The target was a DUF3828 domain-containing protein.

Target sequence: MKRAIPTIVLLSALAANAATQIDSAGELSKPNACTASNKAALRAQLSKSPAADEVWRLTELLLCGARTPANSAYLRSHMPAKITVSNSDTGSEDQTSTVKVDAQLIDTLLGAGEARDAELRDEGNDIVLQYWPNEACVNGRTLRYTKGKWRIVAISDACD

Starting minibinder: MRKKITLEKFAKGTSPLGKILIKKGGVTKEDFKEAMKKTVETNPRSSAKIKFSYLAFYLRKASPKVSKYLEDEKLVKKVIENIEKAYNE

Backbone model:
């Protein structure tokens, strides 16, 4: 059985504590991973990564990036021609495929500030960004460092 | 649309995990209760799988020692099933 979220769960909880600033008081109060303080906490987790500014820029765009030509071009320049996409939606069989990167896919990857919470997990040469865009979904984005450059190599989404 | 889960039902479904993590996983009773409250408050209508993913997020914040239990696929599957069962009671 495949999980939508790979076994990438080992990153330090202390670095993710920025999410505790967002308290739920019913549906009127929503967590937001893209506040200045939450972004600073995520960036701090990446400070010792190789090419730390590059991986931070990718992370920030995936969570918070508006759909602009410049942001789209940046993501595209950090992706292979095809990437792995996994879906494990509730009530459906798990699926994994290789898809061609196109403009529509890039638009779905730009997070536009909708993420409620986010976590970074260190998986060796990979960093997995996991985030919750709403109460019904969890999304994973795998960043891989090879030959001096970070690339987005995998997407894993699970929605109800 | 799914009905909201109550904290009582969620606690029933997660109780076996809570016992393990409080004993061996480096979380306190208070940490586990808070993680459950945050999960239910933020994701009241989501499926057991999505609730578990969010619960796991809060538990990793409380203690890195939880990770090996959260990587145990058999344990995780059982916990998700328990949550779903409790939801439907």
């Amino acid at each position: 059985m495949k999980r939508a979220i790979p076994t990438i769960v080992l990153l330090s909880a202390l670095a993710a504590n920025a999410a505790t600033q967002i308290d739920s008081a019913g549906e009127l109060s929503k967590p937001n991973a893209c506040t200045a303080s939450n972004k600073a906490a995520l960036r701090a987790q990446l400070s010792k990564s190789p090419a730390a500014d590059e991986v931070w820029r990718l992370t920030e765009l995936l969570l918070c990036g508006a759909r602009t030509p410049a942001n789209s071009a940046y993501l595209r320049s950090h992706m292979p021609a095809k990437i792995t996409v996994s879906n494990s939606d509730t009530g459906s069989e798990d699926q994994t495929s290789t898809v061609k990167v196109d403009a529509q896919l890039i638009d779905t990857l730009l997070g536009a500030g909708e993420a409620r919470d986010a976590e970074l997990r260190d998986e060796g040469n990979d960093i997995v960004l996991q985030y919750w865009p709403n109460e019904a979904c969890v999304n994973g984005r795998t960043l891989r460092y090879t030959k001096g450059k970070w690339r987005i190599v995998a997407i894993s989404d699970a929605c109800d | 649309m799914r009905k909201k889960i109550t904290l009582e039902k969620f606690a029933k479904g997660t109780s076996p995990l809570g016992k393990i993590l409080i004993k061996k996983g480096g979380v306190t009773k208070e940490d586990f209760k808070e993680a459950m409250k945050k999960t239910v408050e933020t994701n009241p209508r989501s499926s057991a799988k999505i609730k578990f993913s969010y619960l796991a997020f809060y538990l990793r914040k409380a203690s890195p020692k939880v990770s090996k239990y959260l990587e145990d696929e058999k344990l995780v599957k059982k916990v998700i099933e328990n949550i779903e069962k409790a939801y439907n009671e």

Every structure described here, and every gain, loss or tie in binding, was computed rather than measured.

## Candidate 1: Ser53 to Ala

Ser53, in the binder's helix 3, hydrogen-bonded to target Trp132 and lay against both Trp132 and Val138. Predicted affinity following its mutation to Ala turned out far lower, and the starting design remained the parent. The variant could not be placed reliably on the target. Since Ala lacks only the hydroxyl, the hydrogen bond was probably important.

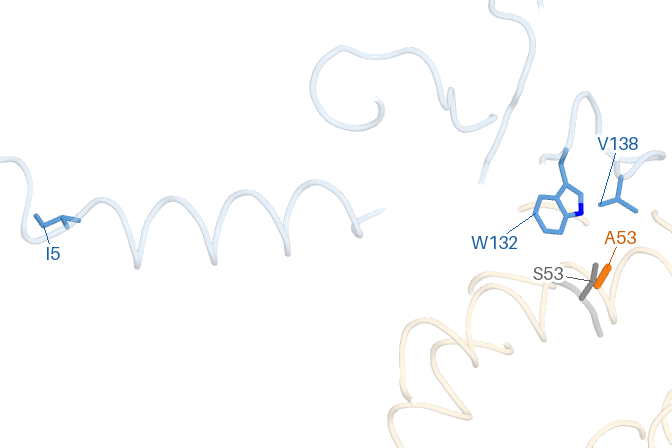
Ser53 to Ala, with the old side chain in gray, the new one in orange, and target residues including Trp132 and Val138 in blue. Dashes in these pictures mark polar contacts in a single prediction; only those that persist from model to model count as bonds in the text.

## Candidate 2: Thr42 to Val

Thr42, in helix 2, made a backbone hydrogen bond to target Arg116. With Val in place, the binder was predicted to outperform the parent, and the mutation was carried forward. Val42 kept that bond and added contact with target Pro31, while the pose shifted and binder Ser47 lost its hydrogen bond to target Thr90. A methyl in place of the hydroxyl likely suited the nonpolar proline ring.

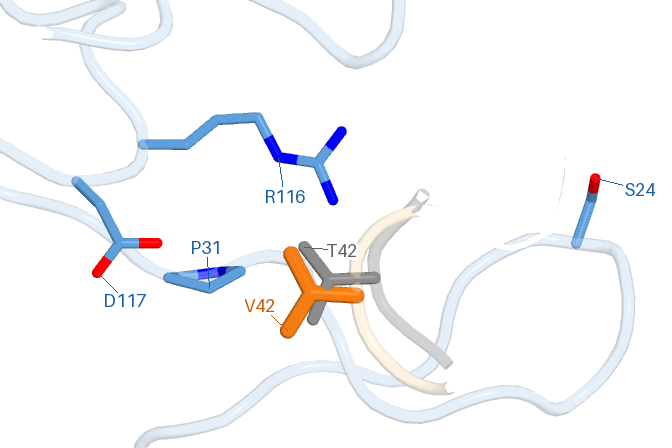
Thr42 to Val, with target Ser24, Pro31, Arg116 and Asp117.

## Candidate 3: Lys4 to Val

Lys4 sat in a binder loop without lasting contact with the target. Next to the parent, the Val variant was predicted to bind about equally well, and it was not kept. Val4 also stayed off the interface. Elsewhere, binder Ser47 and Lys49 gained hydrogen bonds to target Thr90 and the Ser88 backbone, respectively, while binder Val42 left target Pro31. These changes may have offset one another.

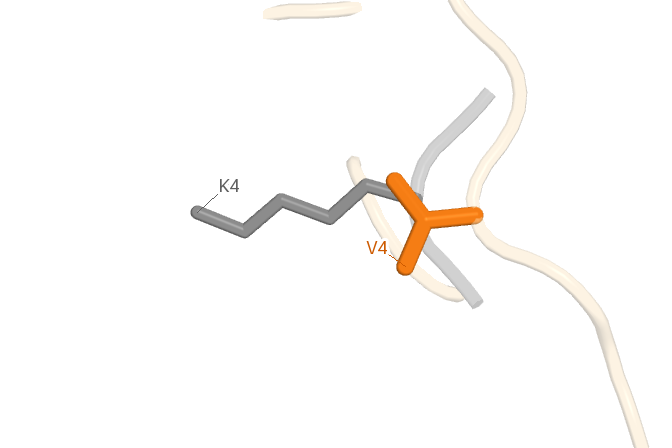
Lys4 to Val, with the old binder overlaid on the new pose and no target residue near enough to draw.

## Candidate 4: Val42 to Tyr

The parent's Val42 touched target Pro31 and bonded through its backbone to target Arg116. Mutation to Tyr was roughly neutral for predicted binding, so Val stayed. Tyr42 kept the backbone bond but lay against target Leu28 and Ser29 instead of Pro31, and binder Ser53 lost its packing against target Trp132. The ring seemed to trade one patch for another without net benefit.

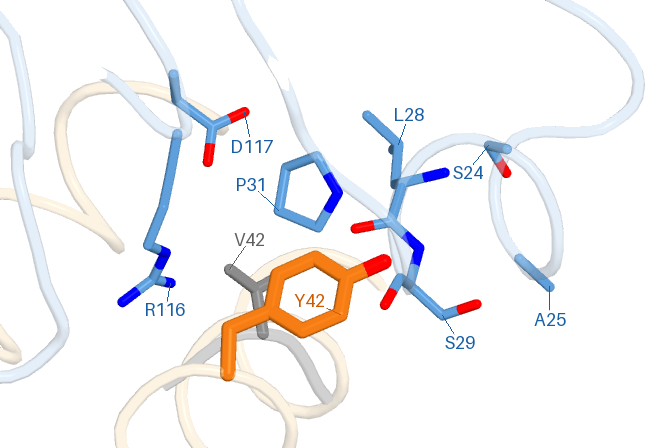
Val42 to Tyr, with target residues including Leu28, Ser29, Pro31 and Arg116.

## Candidate 5: Phe57 to Val

Phe57, in helix 3, rested on target Asp117, Glu119 and Trp132. When Val was introduced, the modelled complex was far weaker, and the parent stood. No dependable binding mode emerged. A short, branched side chain probably could not cover the strand surface that the ring had spanned, and Val is also less favorable in a helix.

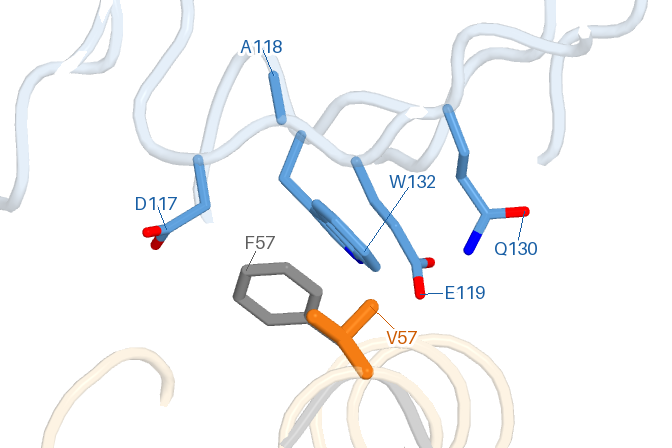
Phe57 to Val, overlaid on the parent's pose, with target residues including Asp117, Glu119 and Trp132.

## Candidate 6: Ile50 to Arg

Ile50, in helix 3, nestled against target Ala136, Cys137 and Val138. The Arg variant, assessed against the target, showed a large loss in predicted affinity and was dropped. Its placement was too uncertain to assign contacts. A long, charged side chain was likely a poor match for this small hydrophobic patch.

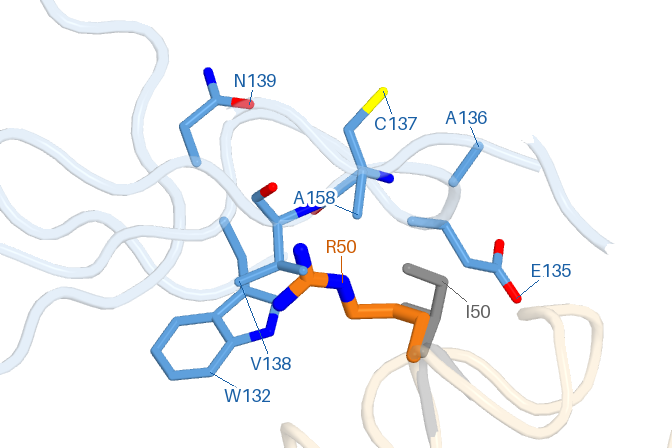
Ile50 to Arg, overlaid on the parent's pose, with target residues including Ala136, Cys137 and Val138.

## Candidate 7: Tyr58 to Gln

Tyr58, in helix 3, only grazed target Asp117. Computed affinity following mutation to Gln turned out higher, and this candidate became the parent. Gln58 made no persistent target contact, but binder Pro44 now met target Glu135. Removing a bulky ring from the rim may have let the binder settle differently, though the contacts at position 58 did not explain the gain.

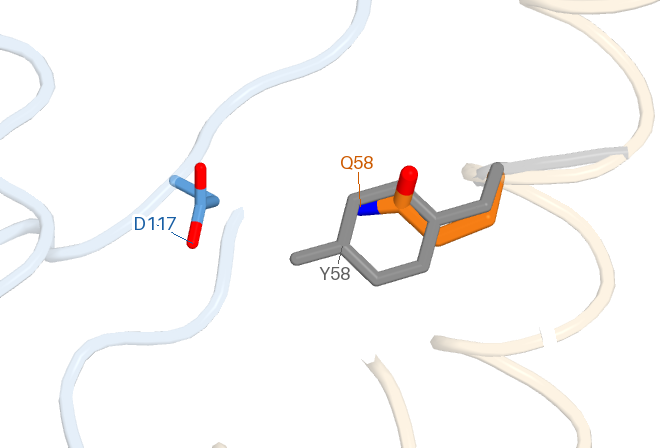
Tyr58 to Gln, with target Asp117.

## Candidate 8: Pro44 to Tyr

Pro44, in the loop between helices 2 and 3, leaned on target Glu135. With Tyr in place, the binder was predicted to underperform the parent, so Pro stayed. Tyr44 scarcely reached Glu135, which also lost a backbone hydrogen bond from binder Arg45 and contact with binder Ser46. Proline's rigidity may have held the loop in a shape that fitted this glutamate.

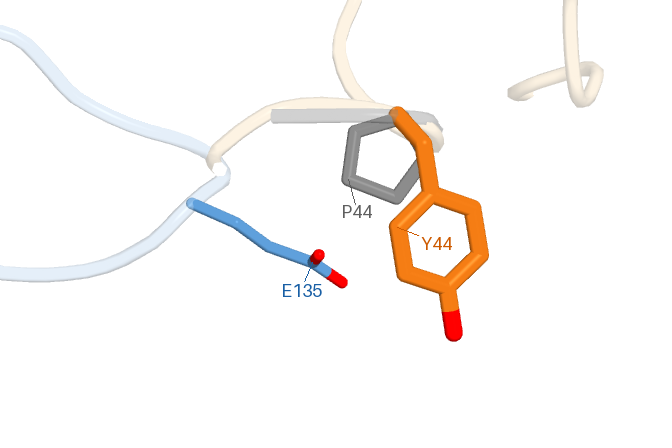
Pro44 to Tyr, with target Glu135 and the old binder overlaid on the new pose.

## Candidate 9: Ser46 to Asn

Ser46, in the same binder loop, also lay against target Glu135. Compared with the parent, the Asn variant was predicted to bind far worse and was set aside. No trustworthy pose was found. The loop may have had too little room here for the larger amide side chain.

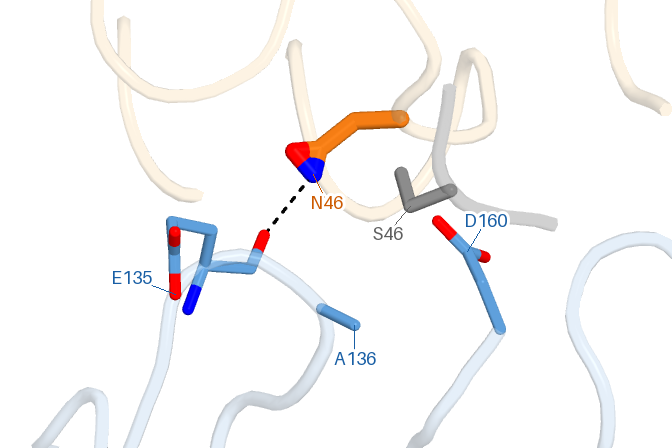
Ser46 to Asn, with target Glu135, Ala136 and Asp160.

## Candidate 10: Arg60 to Glu

Arg60, in helix 3, formed a salt bridge with target Glu119 and touched both it and the like-charged target Arg121. Mutation to Glu was unfavorable for predicted binding and was not kept.

Glu60 held no stable target contact, and the binder moved. Its Arg45 and Ser46 lost contacts with target Glu135, and its Ile50 left target Ala136. Binder Lys4 gained a salt bridge to target Glu135, and binder Glu41 engaged target Pro31 and Arg116. Losing the pairing with Glu119 apparently outweighed these additions and any relief from repulsion by Arg121.

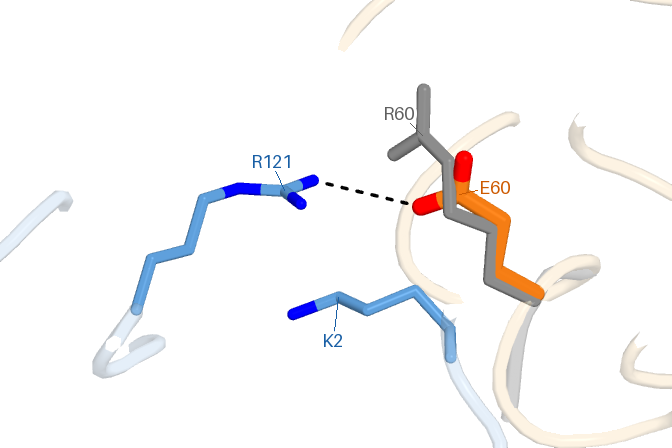
Arg60 to Glu, with target Lys2 and Arg121 and the old binder overlaid on the new pose.

## Candidate 11: Arg60 to Trp

The parent's Arg60 still paired with target Glu119, beside target Arg121. When Trp was introduced, the predicted complex was much weaker, and Arg was retained. The variant had no well-defined position on the target. Like Glu, Trp could not supply the salt bridge, and its rigid bulk may have fitted poorly between the charged target residues.

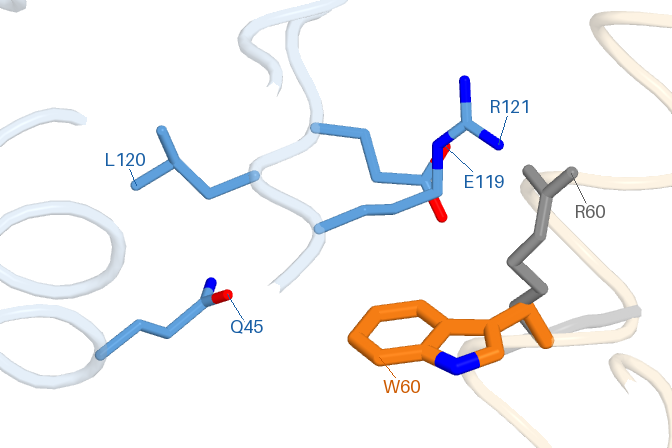
Arg60 to Trp, overlaid on the parent's pose, with target residues including Glu119 and Arg121.

## Candidate 12: Ile50 to Val

The parent's Ile50 covered target Ala136, Cys137 and Val138. Evaluated against the target, the Val variant showed a loss in computed affinity, leaving the parent unchanged. In a shifted pose, Val50 reached Cys137 and Val138 but not Ala136. Binder Arg45 and Ser46 lost contacts with target Glu135, and binder Arg60 no longer packed against target Arg121. Val preserved the nonpolar character but seemed too short to fill the patch.

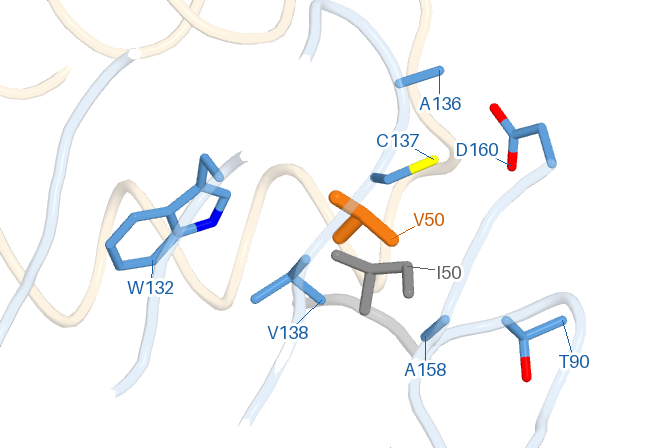
Ile50 to Val, with target residues including Ala136, Cys137 and Val138.

## Candidate 13: Lys19 to Glu, Gly26 to Val, Asp31 to Glu, Asn43 to Phe

Binder Lys19 (helix 1), Gly26 (a loop) and Asp31 (helix 2) had no sustained target contact, while loop residue Asn43 brushed target Asn134 and Glu135. Predicted affinity following the four mutations turned out higher, and all passed into the new parent.

Of the new residues, only Phe43 engaged the target, lying against Arg116, Trp132 and Glu135. The pose shifted, and binder Ser46 exchanged its packing against Glu135 for a hydrogen bond to that residue's backbone. Binder Pro44 and Arg45 lost their Glu135 contacts. The added nonpolar surface at position 43 was a plausible cause of the gain, but no mutation in the set was tested alone.

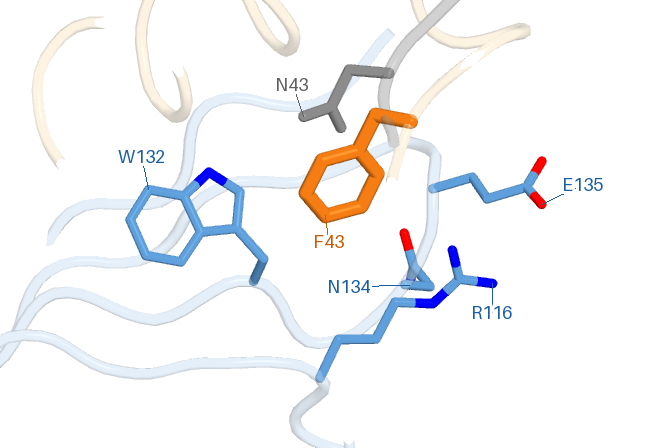
Asn43 to Phe, with target Arg116, Trp132, Asn134 and Glu135.

## Candidate 14: Lys38 to Tyr

Lys38, in helix 2, made only glancing contact with target Asn17. With Tyr in place, the binder roughly matched the parent in predicted binding and was not adopted. Tyr38 found no consistent partner, although the pose moved and binder Arg45 and Ser46 gained backbone hydrogen bonds to target Glu135. The side chain at this position probably contributed little.

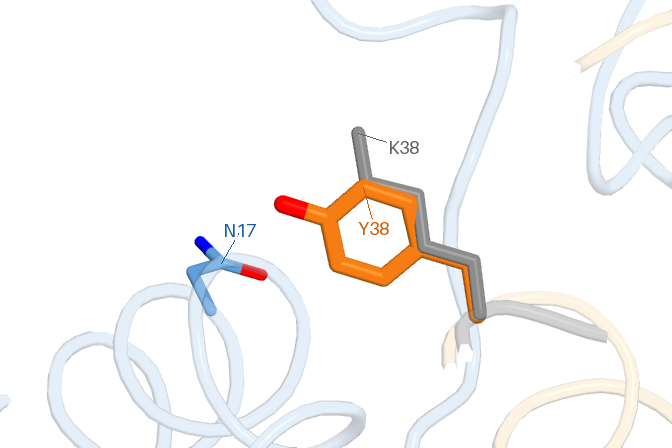
Lys38 to Tyr, with target Asn17.

## Candidate 15: Phe43 to Tyr

The parent's Phe43 sat against target Arg116, Trp132 and Glu135. Next to the parent, the Tyr variant was predicted to bind worse and was discarded. Tyr43 kept Trp132 and Glu135 but lost Arg116 as the pose changed. The added hydroxyl may have crowded the site or been costly to shield from water.

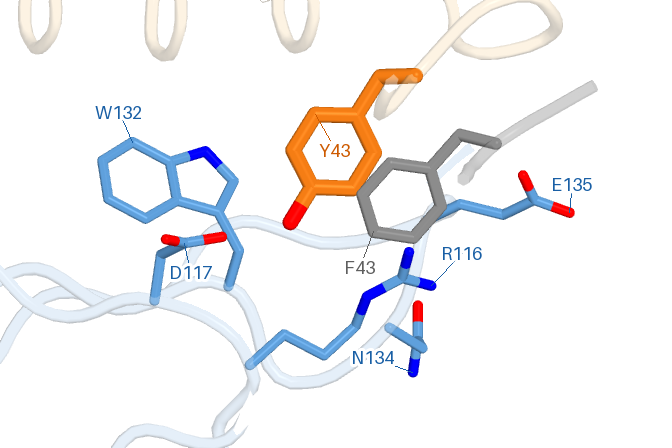
Phe43 to Tyr, with target residues including Arg116, Trp132 and Glu135.

## Candidate 16: Phe52 to Leu, Phe57 to Glu, Gln58 to Leu, Tyr87 to Arg

In helix 3, Phe57 covered target Asp117, Glu119 and Trp132, and binder Gln58 just reached Asp117. Binder Phe52 (helix 3) and Tyr87 (helix 5) had no regular target contact. Together, the mutations were strongly unfavorable for predicted binding, and none was kept.

No reliable complex could be modelled. Glu57 would replace a ring with a negative charge beside two acidic target residues, a likely liability given the Val57 result. The other mutations could also have contributed, perhaps by disturbing the binder's fold.

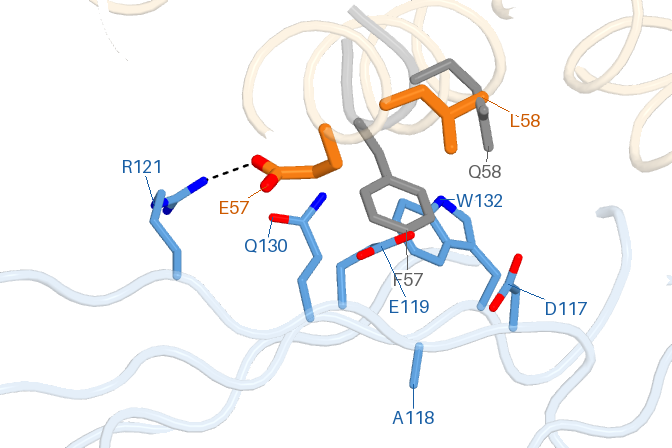
Phe57 to Glu and Gln58 to Leu, with target residues including Asp117, Glu119 and Trp132.

## Candidate 17: Phe43 to Leu

In the parent's loop, Phe43 still contacted target Arg116, Trp132 and Glu135. When Leu was introduced, the modelled complex was tighter, and the mutation was kept. Leu43 retained Trp132 and Glu135, and in the adjusted pose binder Val42 took over the packing against Arg116. Binder Pro44 returned to target Glu135, as did the backbone hydrogen bond from binder Arg45. A smaller hydrophobic side chain probably let its neighbors seat better than either ring had.

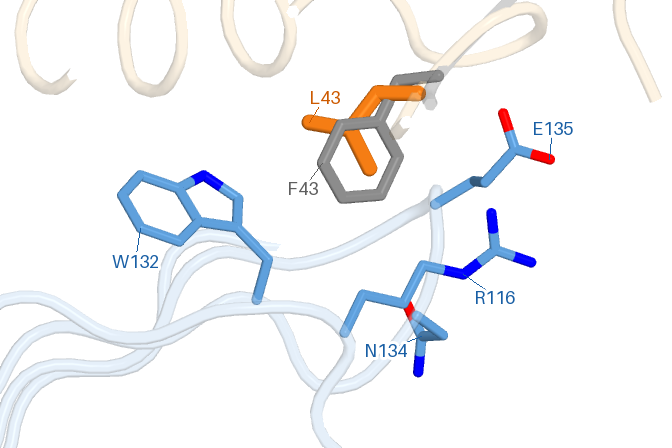
Phe43 to Leu, with target Arg116, Trp132, Asn134 and Glu135.

## What the predictions favored

Candidate 17 was the best design overall, with predicted binding far better than that of the start. It carried Lys19 to Glu, Gly26 to Val, Asp31 to Glu, Thr42 to Val, Asn43 to Leu and Tyr58 to Gln.

Final sequence: MRKKITLEKFAKGTSPLGEILIKKGVVTKEEFKEAMKKTVEVLPRSSAKIKFSYLAFQLRKASPKVSKYLEDEKLVKKVIENIEKAYNE

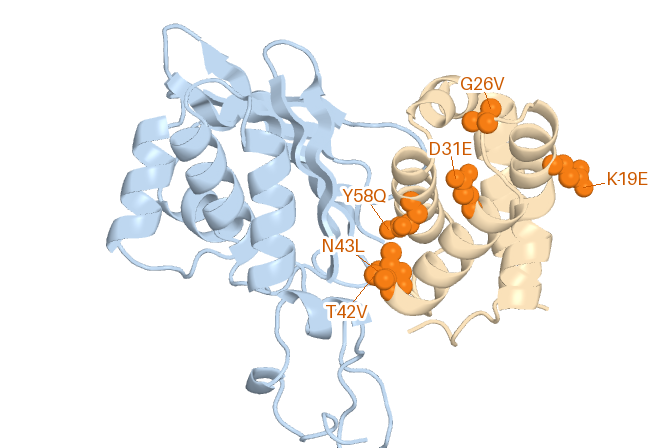
The whole final complex, with the target in pale blue, the binder in pale orange, and side chains that differ from the start as orange spheres.

Along the binder's helix 3, the predictions favored a hydrophobic side chain as large as Ile at position 50, against target Ala136, Cys137 and Val138. They also favored a serine hydroxyl at 53 for target Trp132, an aromatic ring at 57 over target Asp117, Ala118, Glu119 and Trp132, and a positive Arg at 60 to pair with target Glu119. Binder Tyr54 and the nearby loop residue Ser47 hydrogen-bonded to target Asp117 and Asp160, respectively, but neither was varied.

Ahead of that helix, Val or Tyr was preferred to Thr at binder position 42, whose backbone bonded to target Arg116. Position 43 did best with nonpolar Leu, followed by Phe and then Tyr. A rigid Pro44 and a small Ser46 appeared to help the binder's loop present its backbone to target Glu135. At the rim, Gln was preferred to Tyr at binder position 58.

The predictions argued against shortening or charging binder position 50, removing the hydroxyl at 53 or the ring at 57, enlarging 44 or 46, and giving up the salt bridge at 60.